# An antibody against the helix and strand of a SirA-like protein

The surface this antibody Fv covers is a helix bearing leucines and positively charged side chains, flanked by an exposed strand and part of another helix. It belongs to a SirA-like family protein from Photobacterium leiognathi.

Target sequence: MEILSLDLTTQRCPLALLLAKRACAKLLSEQQLELRISDSGARSDIPRYLLNHGYIIDTVVNDNTQLVMLVKKGHASTC

Starting binder: VH: QVQLVQSGAEVKKPGASVKVSCKASGYGFSISEINWVRQAPGQGLEWMGWIFVTGTMTNYAQKVQGRVTMTADTSTSTAYMDLRSLRSDDTAVYYCARYVEGPNGSPEYVWGQGTTVTVSS VL: DIVMTQTPLSLSVTPGQPASISCKSSQSLVDSDGDNQLYWYLQKPGQPPQLLIYKASNRASGVPDRFSGSGSGTDFTLKISRVEAEDVGIYYCMQDYGAYSTFGQGTKVEIK

The predicted pose of the binder on its target:
Amino acid sequence: MEILSLDLTTQRCPLALLLAKRACAKLLSEQQLELRISDSGARSDIPRYLLNHGYIIDTVVNDNTQLVMLVKKGHASTC
Amino acid sequence: QVQLVQSGAEVKKPGASVKVSCKASGYGFSISEINWVRQAPGQGLEWMGWIFVTGTMTNYAQKVQGRVTMTADTSTSTAYMDLRSLRSDDTAVYYCARYVEGPNGSPEYVWGQGTTVTVSS
Amino acid sequence: DIVMTQTPLSLSVTPGQPASISCKSSQSLVDSDGDNQLYWYLQKPGQPPQLLIYKASNRASGVPDRFSGSGSGTDFTLKISRVEAEDVGIYYCMQDYGAYSTFGQGTKVEIK
Repeated sequence: MEILSLDLTTQRCPLALLLAKRACAKLLSEQQLELRISDSGARSDIPRYLLNHGYIIDTVVNDNTQLVMLVKKGHASTC
Repeated sequence: QVQLVQSGAEVKKPGASVKVSCKASGYGFSISEINWVRQAPGQGLEWMGWIFVTGTMTNYAQKVQGRVTMTADTSTSTAYMDLRSLRSDDTAVYYCARYVEGPNGSPEYVWGQGTTVTVSS
Repeated sequence: DIVMTQTPLSLSVTPGQPASISCKSSQSLVDSDGDNQLYWYLQKPGQPPQLLIYKASNRASGVPDRFSGSGSGTDFTLKISRVEAEDVGIYYCMQDYGAYSTFGQGTKVEIK
């Protein structure tokens, strides 16, 4: 299991969302992305976008300074 | 205006490594996606991989997976592509290309001038 | 890997006449937002490639309106309504769907 990272804590929407969309679209099925977000709009819009597009999110940090999520592609179980 | 300036031509022997640099001018390097593309003599373009400069996110073409490492240094606005275990079929011009969201949401792609790498026995 | 197939591989065009280049992908390039992740580049002699069309049909900044892209899914076309001497070079389609990108073989455009 490979964990990649993307730090968007200096970015605001719409750019923050565009970067998150692009990075998440490039994930392989065996990878996770640690995504860091600070802007209040981005903290609302990015999780909503990702869930609506079938990504799986695990929230690691959610405080008044930042949101940190682990994101992976949704996929049918093949085990 | 944004420009990418790459390091100079390299001549290498099989089995060696090469590290090509790609220095960006202008702002926005930290939000850049840098792609590396090569072109063998008389051949078409071959995508090698990309790096998101802010973070550890990279993906490499399957053909070069395990031999390539792409890195970036934000303090110097420079991206690097390190290709190891060189073979004669790695002889090519290597390009870096920067993707940035342009004005009005259209993407901007800027290409470096290319770096010729020659691998000969 | 997604295979990109261009036809023709070479074109000779009389100046002022139209040109058309086909690009076919082995899989659909439509992403979850409904965008076609298909791009057209021109590589003029001795130069790095330059972007002409992004997301199948959108002209990049500064690209003349004689260039147009169309198509969706797996079949895409680049058209030049009136070929000029400065349009000489090799045209590539590229897919940017998912984690990997691939280029077509290229189409060389020459002036008769």

Every structure and outcome here is computed, and none has been confirmed by experiment. Numbering is sequential along each chain. Binder residues are marked VH or VL, and unmarked residues belong to the target. Each design is compared with the baseline, the best design so far.

## The VL loops and CDR-H2

Problem: VL G98 only grazes A25 and K26. How would G to L at VL position 98 change engagement with the target?

Solution: It greatly weakens predicted engagement. The leucine cannot be placed with confidence, so contacts offer no explanation, though the loop may need glycine's small size or flexibility.

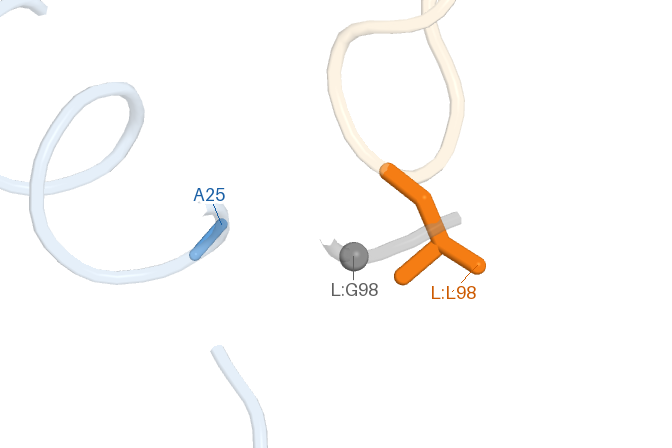
G to L at VL position 98 near A25, with the old residue gray, the new one orange and the target blue. In every panel, a dashed line is a polar contact in that particular model; only those that persist from model to model count as bonds in the text.

Problem: VH F52 rests against L6, R22 and A23. Before ordering F to I at VH position 52, should we expect better or worse binding?

Solution: Worse; predicted binding drops. Isoleucine keeps only the A23 contact, probably because it cannot span the surface a ring covers.

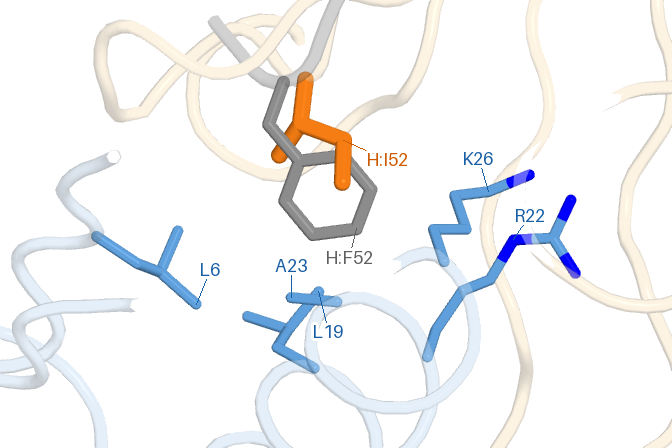
F to I at VH position 52, with L6, R22 and A23.

Problem: VL D33 leans on Y49 and hydrogen-bonds to it and H53. D to E at VL position 33: keep or toss?

Solution: Either; modelled binding is about the same, and the baseline stays. The longer glutamate retains those contacts and adds a salt bridge to K21, perhaps offset by hydrogen bonds lost along the target strand.

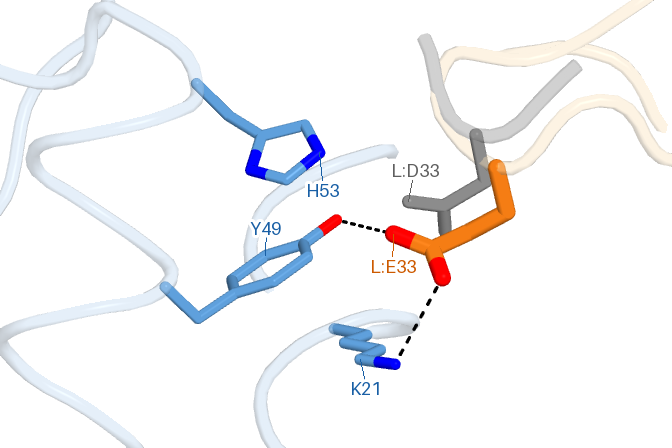
D to E at VL position 33, with K21, Y49 and H53.

Problem: VH T54 hydrogen-bonds to the backbone of D7. Is it fair to say that T to L at VH position 54 outperforms the baseline?

Solution: Yes, it is predicted to bind better and becomes the baseline. Leucine trades that bond for packing against L6, while VH F52 shifts from R22 to L19. Extra nonpolar contact plausibly outweighs the lost hydrogen bonding.

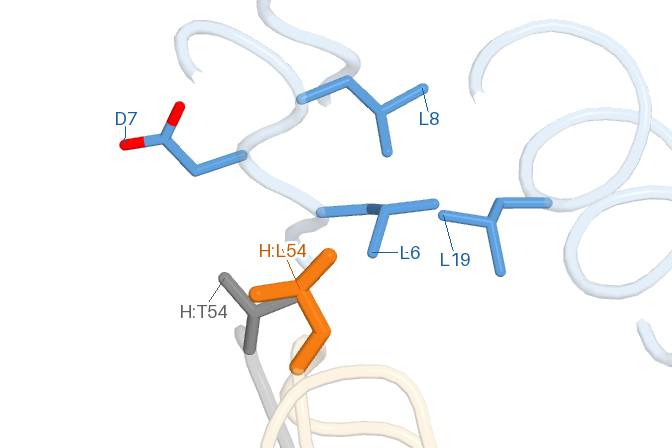
T to L at VH position 54, with L6, D7 and L19.

## VH along the central helix

Problem: VH I31 sits against L19. Does I to S at VH position 31 improve binding?

Solution: No, computed binding worsens. Serine touches L15 instead, while VH F52 loses L19 and VH L54 loses L6. This particular baseline may depend on that nonpolar packing.

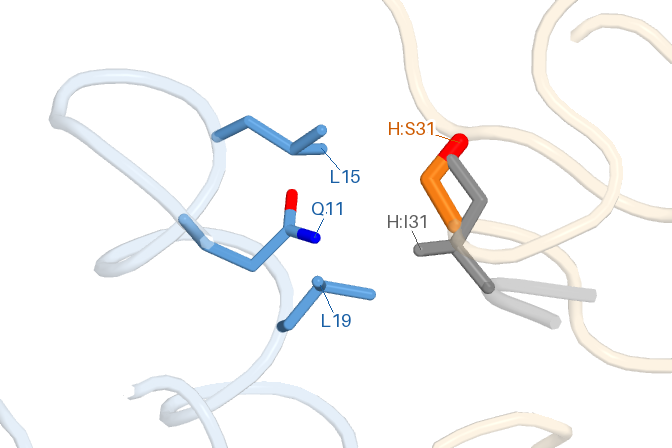
I to S at VH position 31, with Q11, L15 and L19.

Problem: VH W50 lies against K26. Does W to R at VH position 50 improve binding, or is it a liability?

Solution: It improves predicted binding and is carried forward. Arginine still touches K26, but brings positive charge close to both R22 and K26, which is normally unfavorable. VH F52 shifts onto those residues and VH L54 gains a backbone hydrogen bond with D7. That adjustment may compensate, though the contacts do not fully explain the gain.

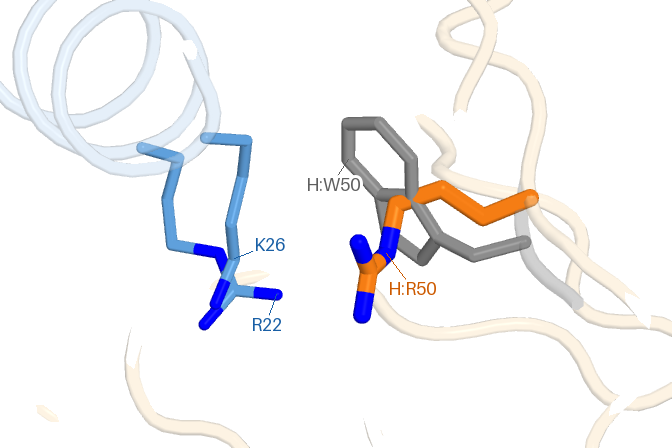
W to R at VH position 50, with R22 and K26.

Problem: VH R50 touches K26, and VH M57 nestles among L4, A23, K26 and L27. How would R to W at VH position 50, with M to F at VH position 57, change engagement?

Solution: Modelled engagement weakens sharply. Tryptophan still meets K26 and phenylalanine adds contact with L33, but VL D96 loses its backbone hydrogen bond to K26. Removing arginine probably contributes, and the rigid phenylalanine may also fit less well than methionine.

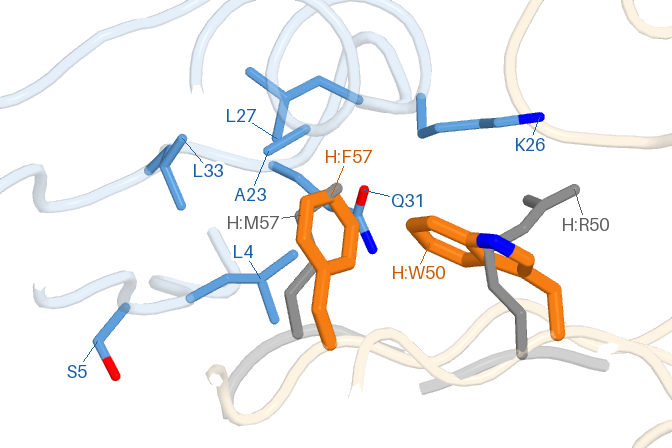
R to W at VH position 50 and M to F at VH position 57, with L4, A23, K26 and L27.

Problem: VH I31 now contacts both L15 and L19. If we order I to S at VH position 31 on this baseline, should it bind better or worse?

Solution: Neither; the prediction is about the same, so the baseline stands. Serine retains only L15. The value of isoleucine apparently depends on the surrounding interface.

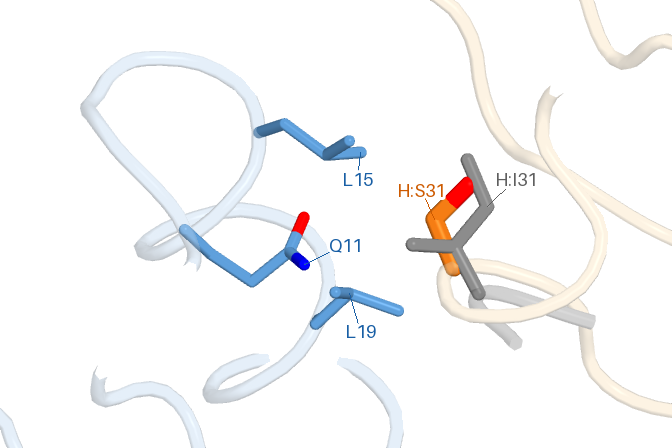
I to S at VH position 31, beside Q11, L15 and L19.

## CDR-H3 and CDR-L1

Problem: VH P103 has no consistent target contact. P to D at VH position 103: keep or toss?

Solution: Either; predicted binding is essentially unaffected, and proline stays. Aspartate merely brushes P14 and L18, neither of which offers a partner for its charge.

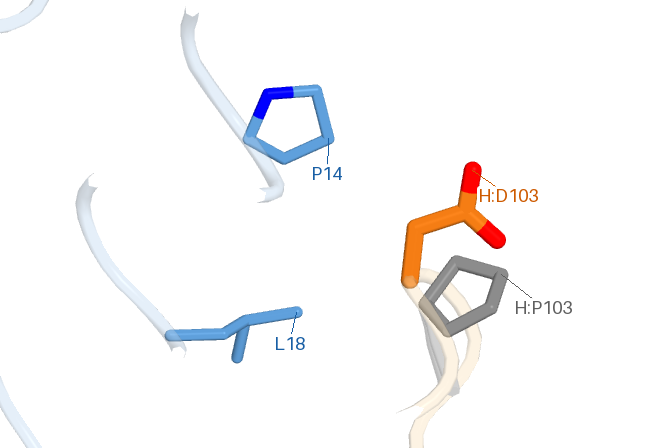
P to D at VH position 103, with P14 and L18.

Problem: VH Y99 presses against R22, while VL S32 skims Y49 and H53. Is it true that Y to S at VH position 99, plus S to T at VL position 32, outperforms the baseline?

Solution: No, the pair is predicted to underperform. Threonine settles against H53, but VH S99 makes no lasting target contact. Losing the ring against R22 is the likelier cause, although neither substitution is tested alone.

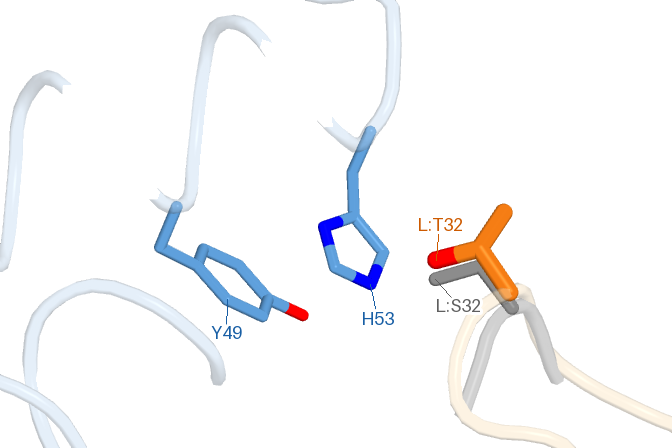
S to T at VL position 32, with Y49 and H53.

Problem: VL S32 lies just within reach of Y49 and H53. Does S to A at VL position 32 improve binding?

Solution: No, it is computed to be roughly neutral, and serine stays. Alanine rests against H53, and the serine hydroxyl seems dispensable.

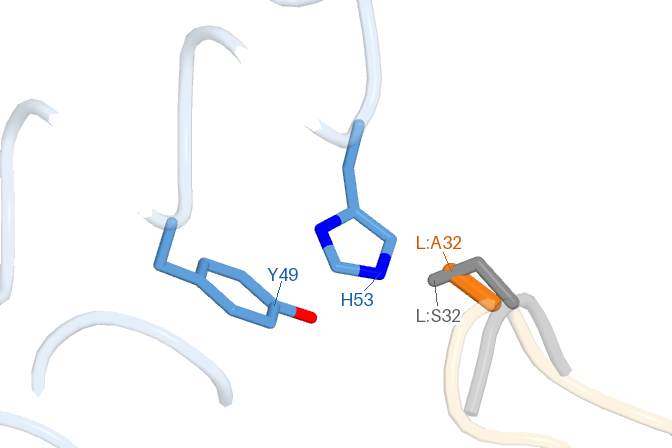
S to A at VL position 32, with Y49 and H53.

Problem: VL D33 hydrogen-bonds to Y49 and H53. Does D to L at VL position 33 improve binding, or is it a liability?

Solution: It is a predicted liability. Leucine touches both rings but hydrogen-bonds to neither. Since glutamate is tolerated, this site appears to prefer a side chain that accepts hydrogen bonds.

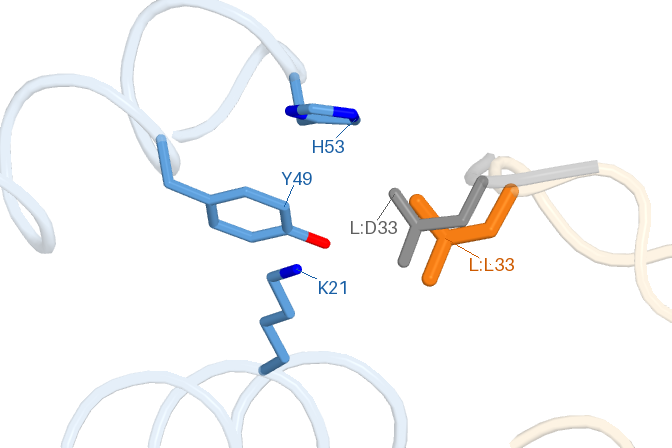
D to L at VL position 33, with K21, Y49 and H53.

## The VH loops across helix and strand

Problem: VH I31 contacts L15 and L19, while VH P107 has no regular target partner. How would I to S at VH position 31, with P to V at VH position 107, change engagement?

Solution: The pair strengthens predicted engagement, and both substitutions enter the baseline. Serine only grazes L19 and valine makes no stable contact, but VH M57 gains a backbone hydrogen bond with S5 and VH P103 meets P14. Serine alone is neutral on the same baseline, which points to valine, by itself or in combination, perhaps through a change in loop shape.

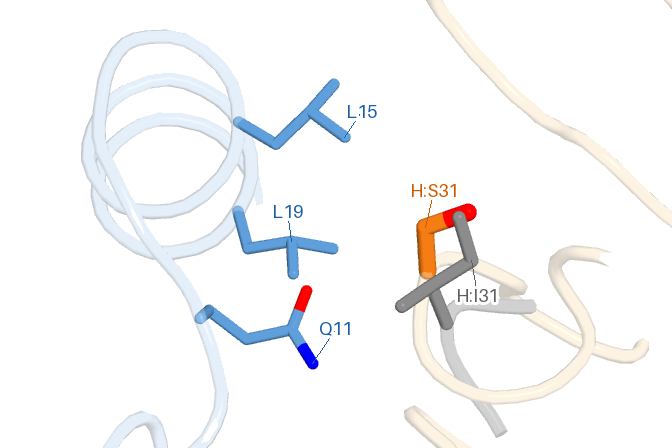
I to S at VH position 31, near Q11, L15 and L19.

Problem: VH R50 touches K26, while VH L54 contacts Q11 and pairs backbones with D7. Before ordering R to W at VH position 50 with L to A at VH position 54, should we expect better or worse binding?

Solution: Far worse; modelled binding drops steeply. Tryptophan keeps K26 and alanine keeps D7, but the Q11 contact disappears, as do the hydrogen bonds from VH M57 to S5 and VL D96 to K26. Both substitutions may contribute.

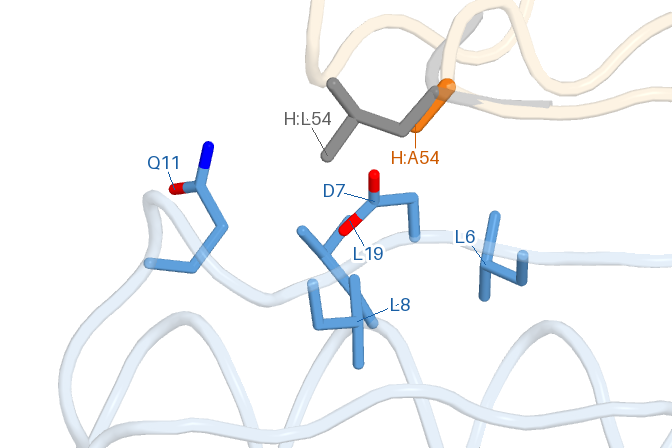
L to A at VH position 54, with L6, D7 and Q11.

Problem: VH F52 now covers R22, A23 and K26. F to E at VH position 52: keep or toss?

Solution: Toss; predicted binding is far worse. Glutamate touches L6 and forms no salt bridge despite the nearby positive charges, while VH T56 and VH M57 lose hydrogen bonding to S5. As with isoleucine, the missing ring is the likely problem.

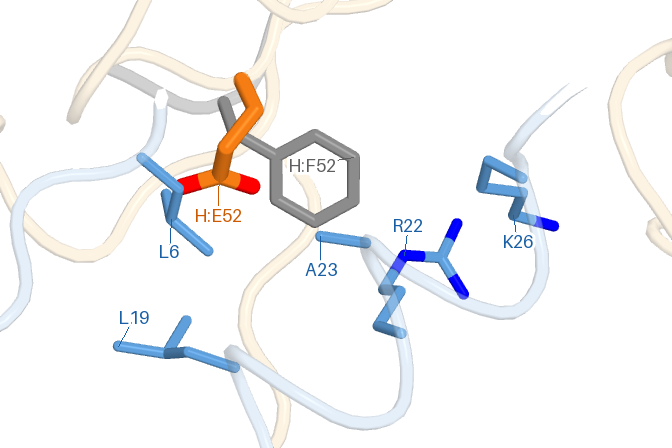
F to E at VH position 52, with L6, R22, A23 and K26.

Problem: VH N104 makes no sustained target contact. Can we say that N to P at VH position 104 outperforms the baseline?

Solution: No, computed performance is on par, and asparagine stays. Proline also finds no regular partner, which probably explains the tolerance.

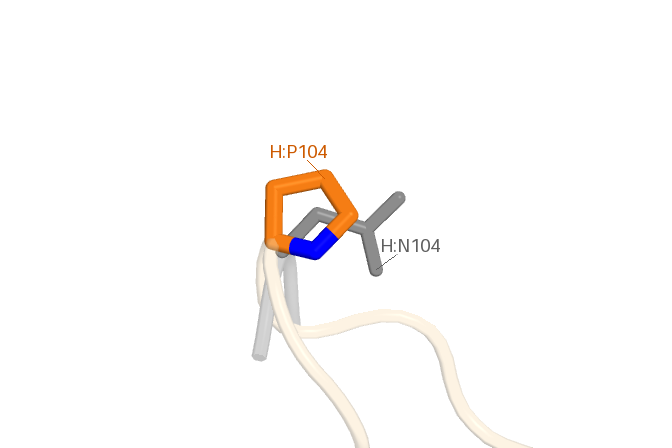
N to P at VH position 104, with no target residue close enough to show.

Problem: VH R50 meets K26, while VH M57 sits among L4, A23, K26, L27 and L33 and pairs backbones with S5. Does R to W at VH position 50, with M to F at VH position 57, improve binding on this baseline?

Solution: No, it makes predicted binding much worse. The new rings touch the same residues, but the S5 backbone pairing and the hydrogen bond from VL D96 to K26 vanish. These losses may matter, though the substitutions' effects cannot be separated.

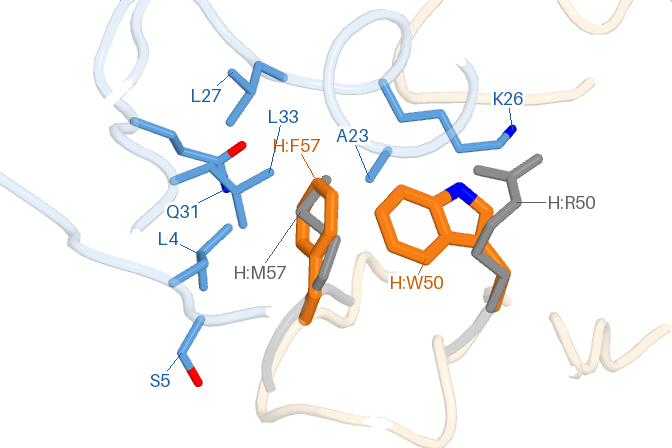
R to W at VH position 50 and M to F at VH position 57, with L4, S5, K26 and L33.

## The whole interface

The best design overall carries VH S31, VH R50, VH L54 and VH V107. It has a confidently modelled interface and is predicted to bind far better than the start.

Final binder: VH: QVQLVQSGAEVKKPGASVKVSCKASGYGFSSSEINWVRQAPGQGLEWMGRIFVLGTMTNYAQKVQGRVTMTADTSTSTAYMDLRSLRSDDTAVYYCARYVEGPNGSVEYVWGQGTTVTVSS VL: DIVMTQTPLSLSVTPGQPASISCKSSQSLVDSDGDNQLYWYLQKPGQPPQLLIYKASNRASGVPDRFSGSGSGTDFTLKISRVEAEDVGIYYCMQDYGAYSTFGQGTKVEIK

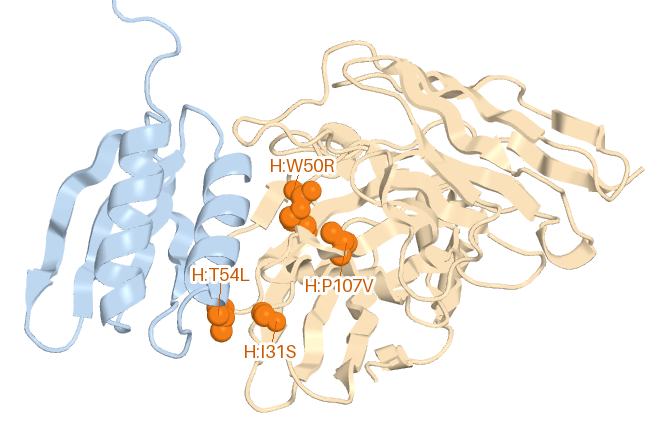
The final complex, with the target pale blue, the binder pale orange and side chains that differ from the start as orange spheres.

The predictions favor a binder that surrounds R22 and K26, with an aromatic ring at VH position 52 and, despite its charge, arginine over tryptophan at VH position 50. Tyrosine at VH position 99 probably helps. The acidic VH E33 and VL D96 supply modelled salt bridges, though neither is varied.

Along the target strand, the favored design makes backbone hydrogen bonds through VH L54, VH T56 and VH M57, with the leucine and methionine adding nonpolar packing. Toward Y49 and H53, either acidic side chain suits VL position 33. Serine at VH position 31 is favored only alongside valine at VH position 107, while VH positions 103 and 104 and VL position 32 tolerate the substitutions tried.

The predictions argue against leucine at VL positions 98 or 33, against losing the ring at VH position 52, and against pairing VH W50 with VH F57 or VH A54.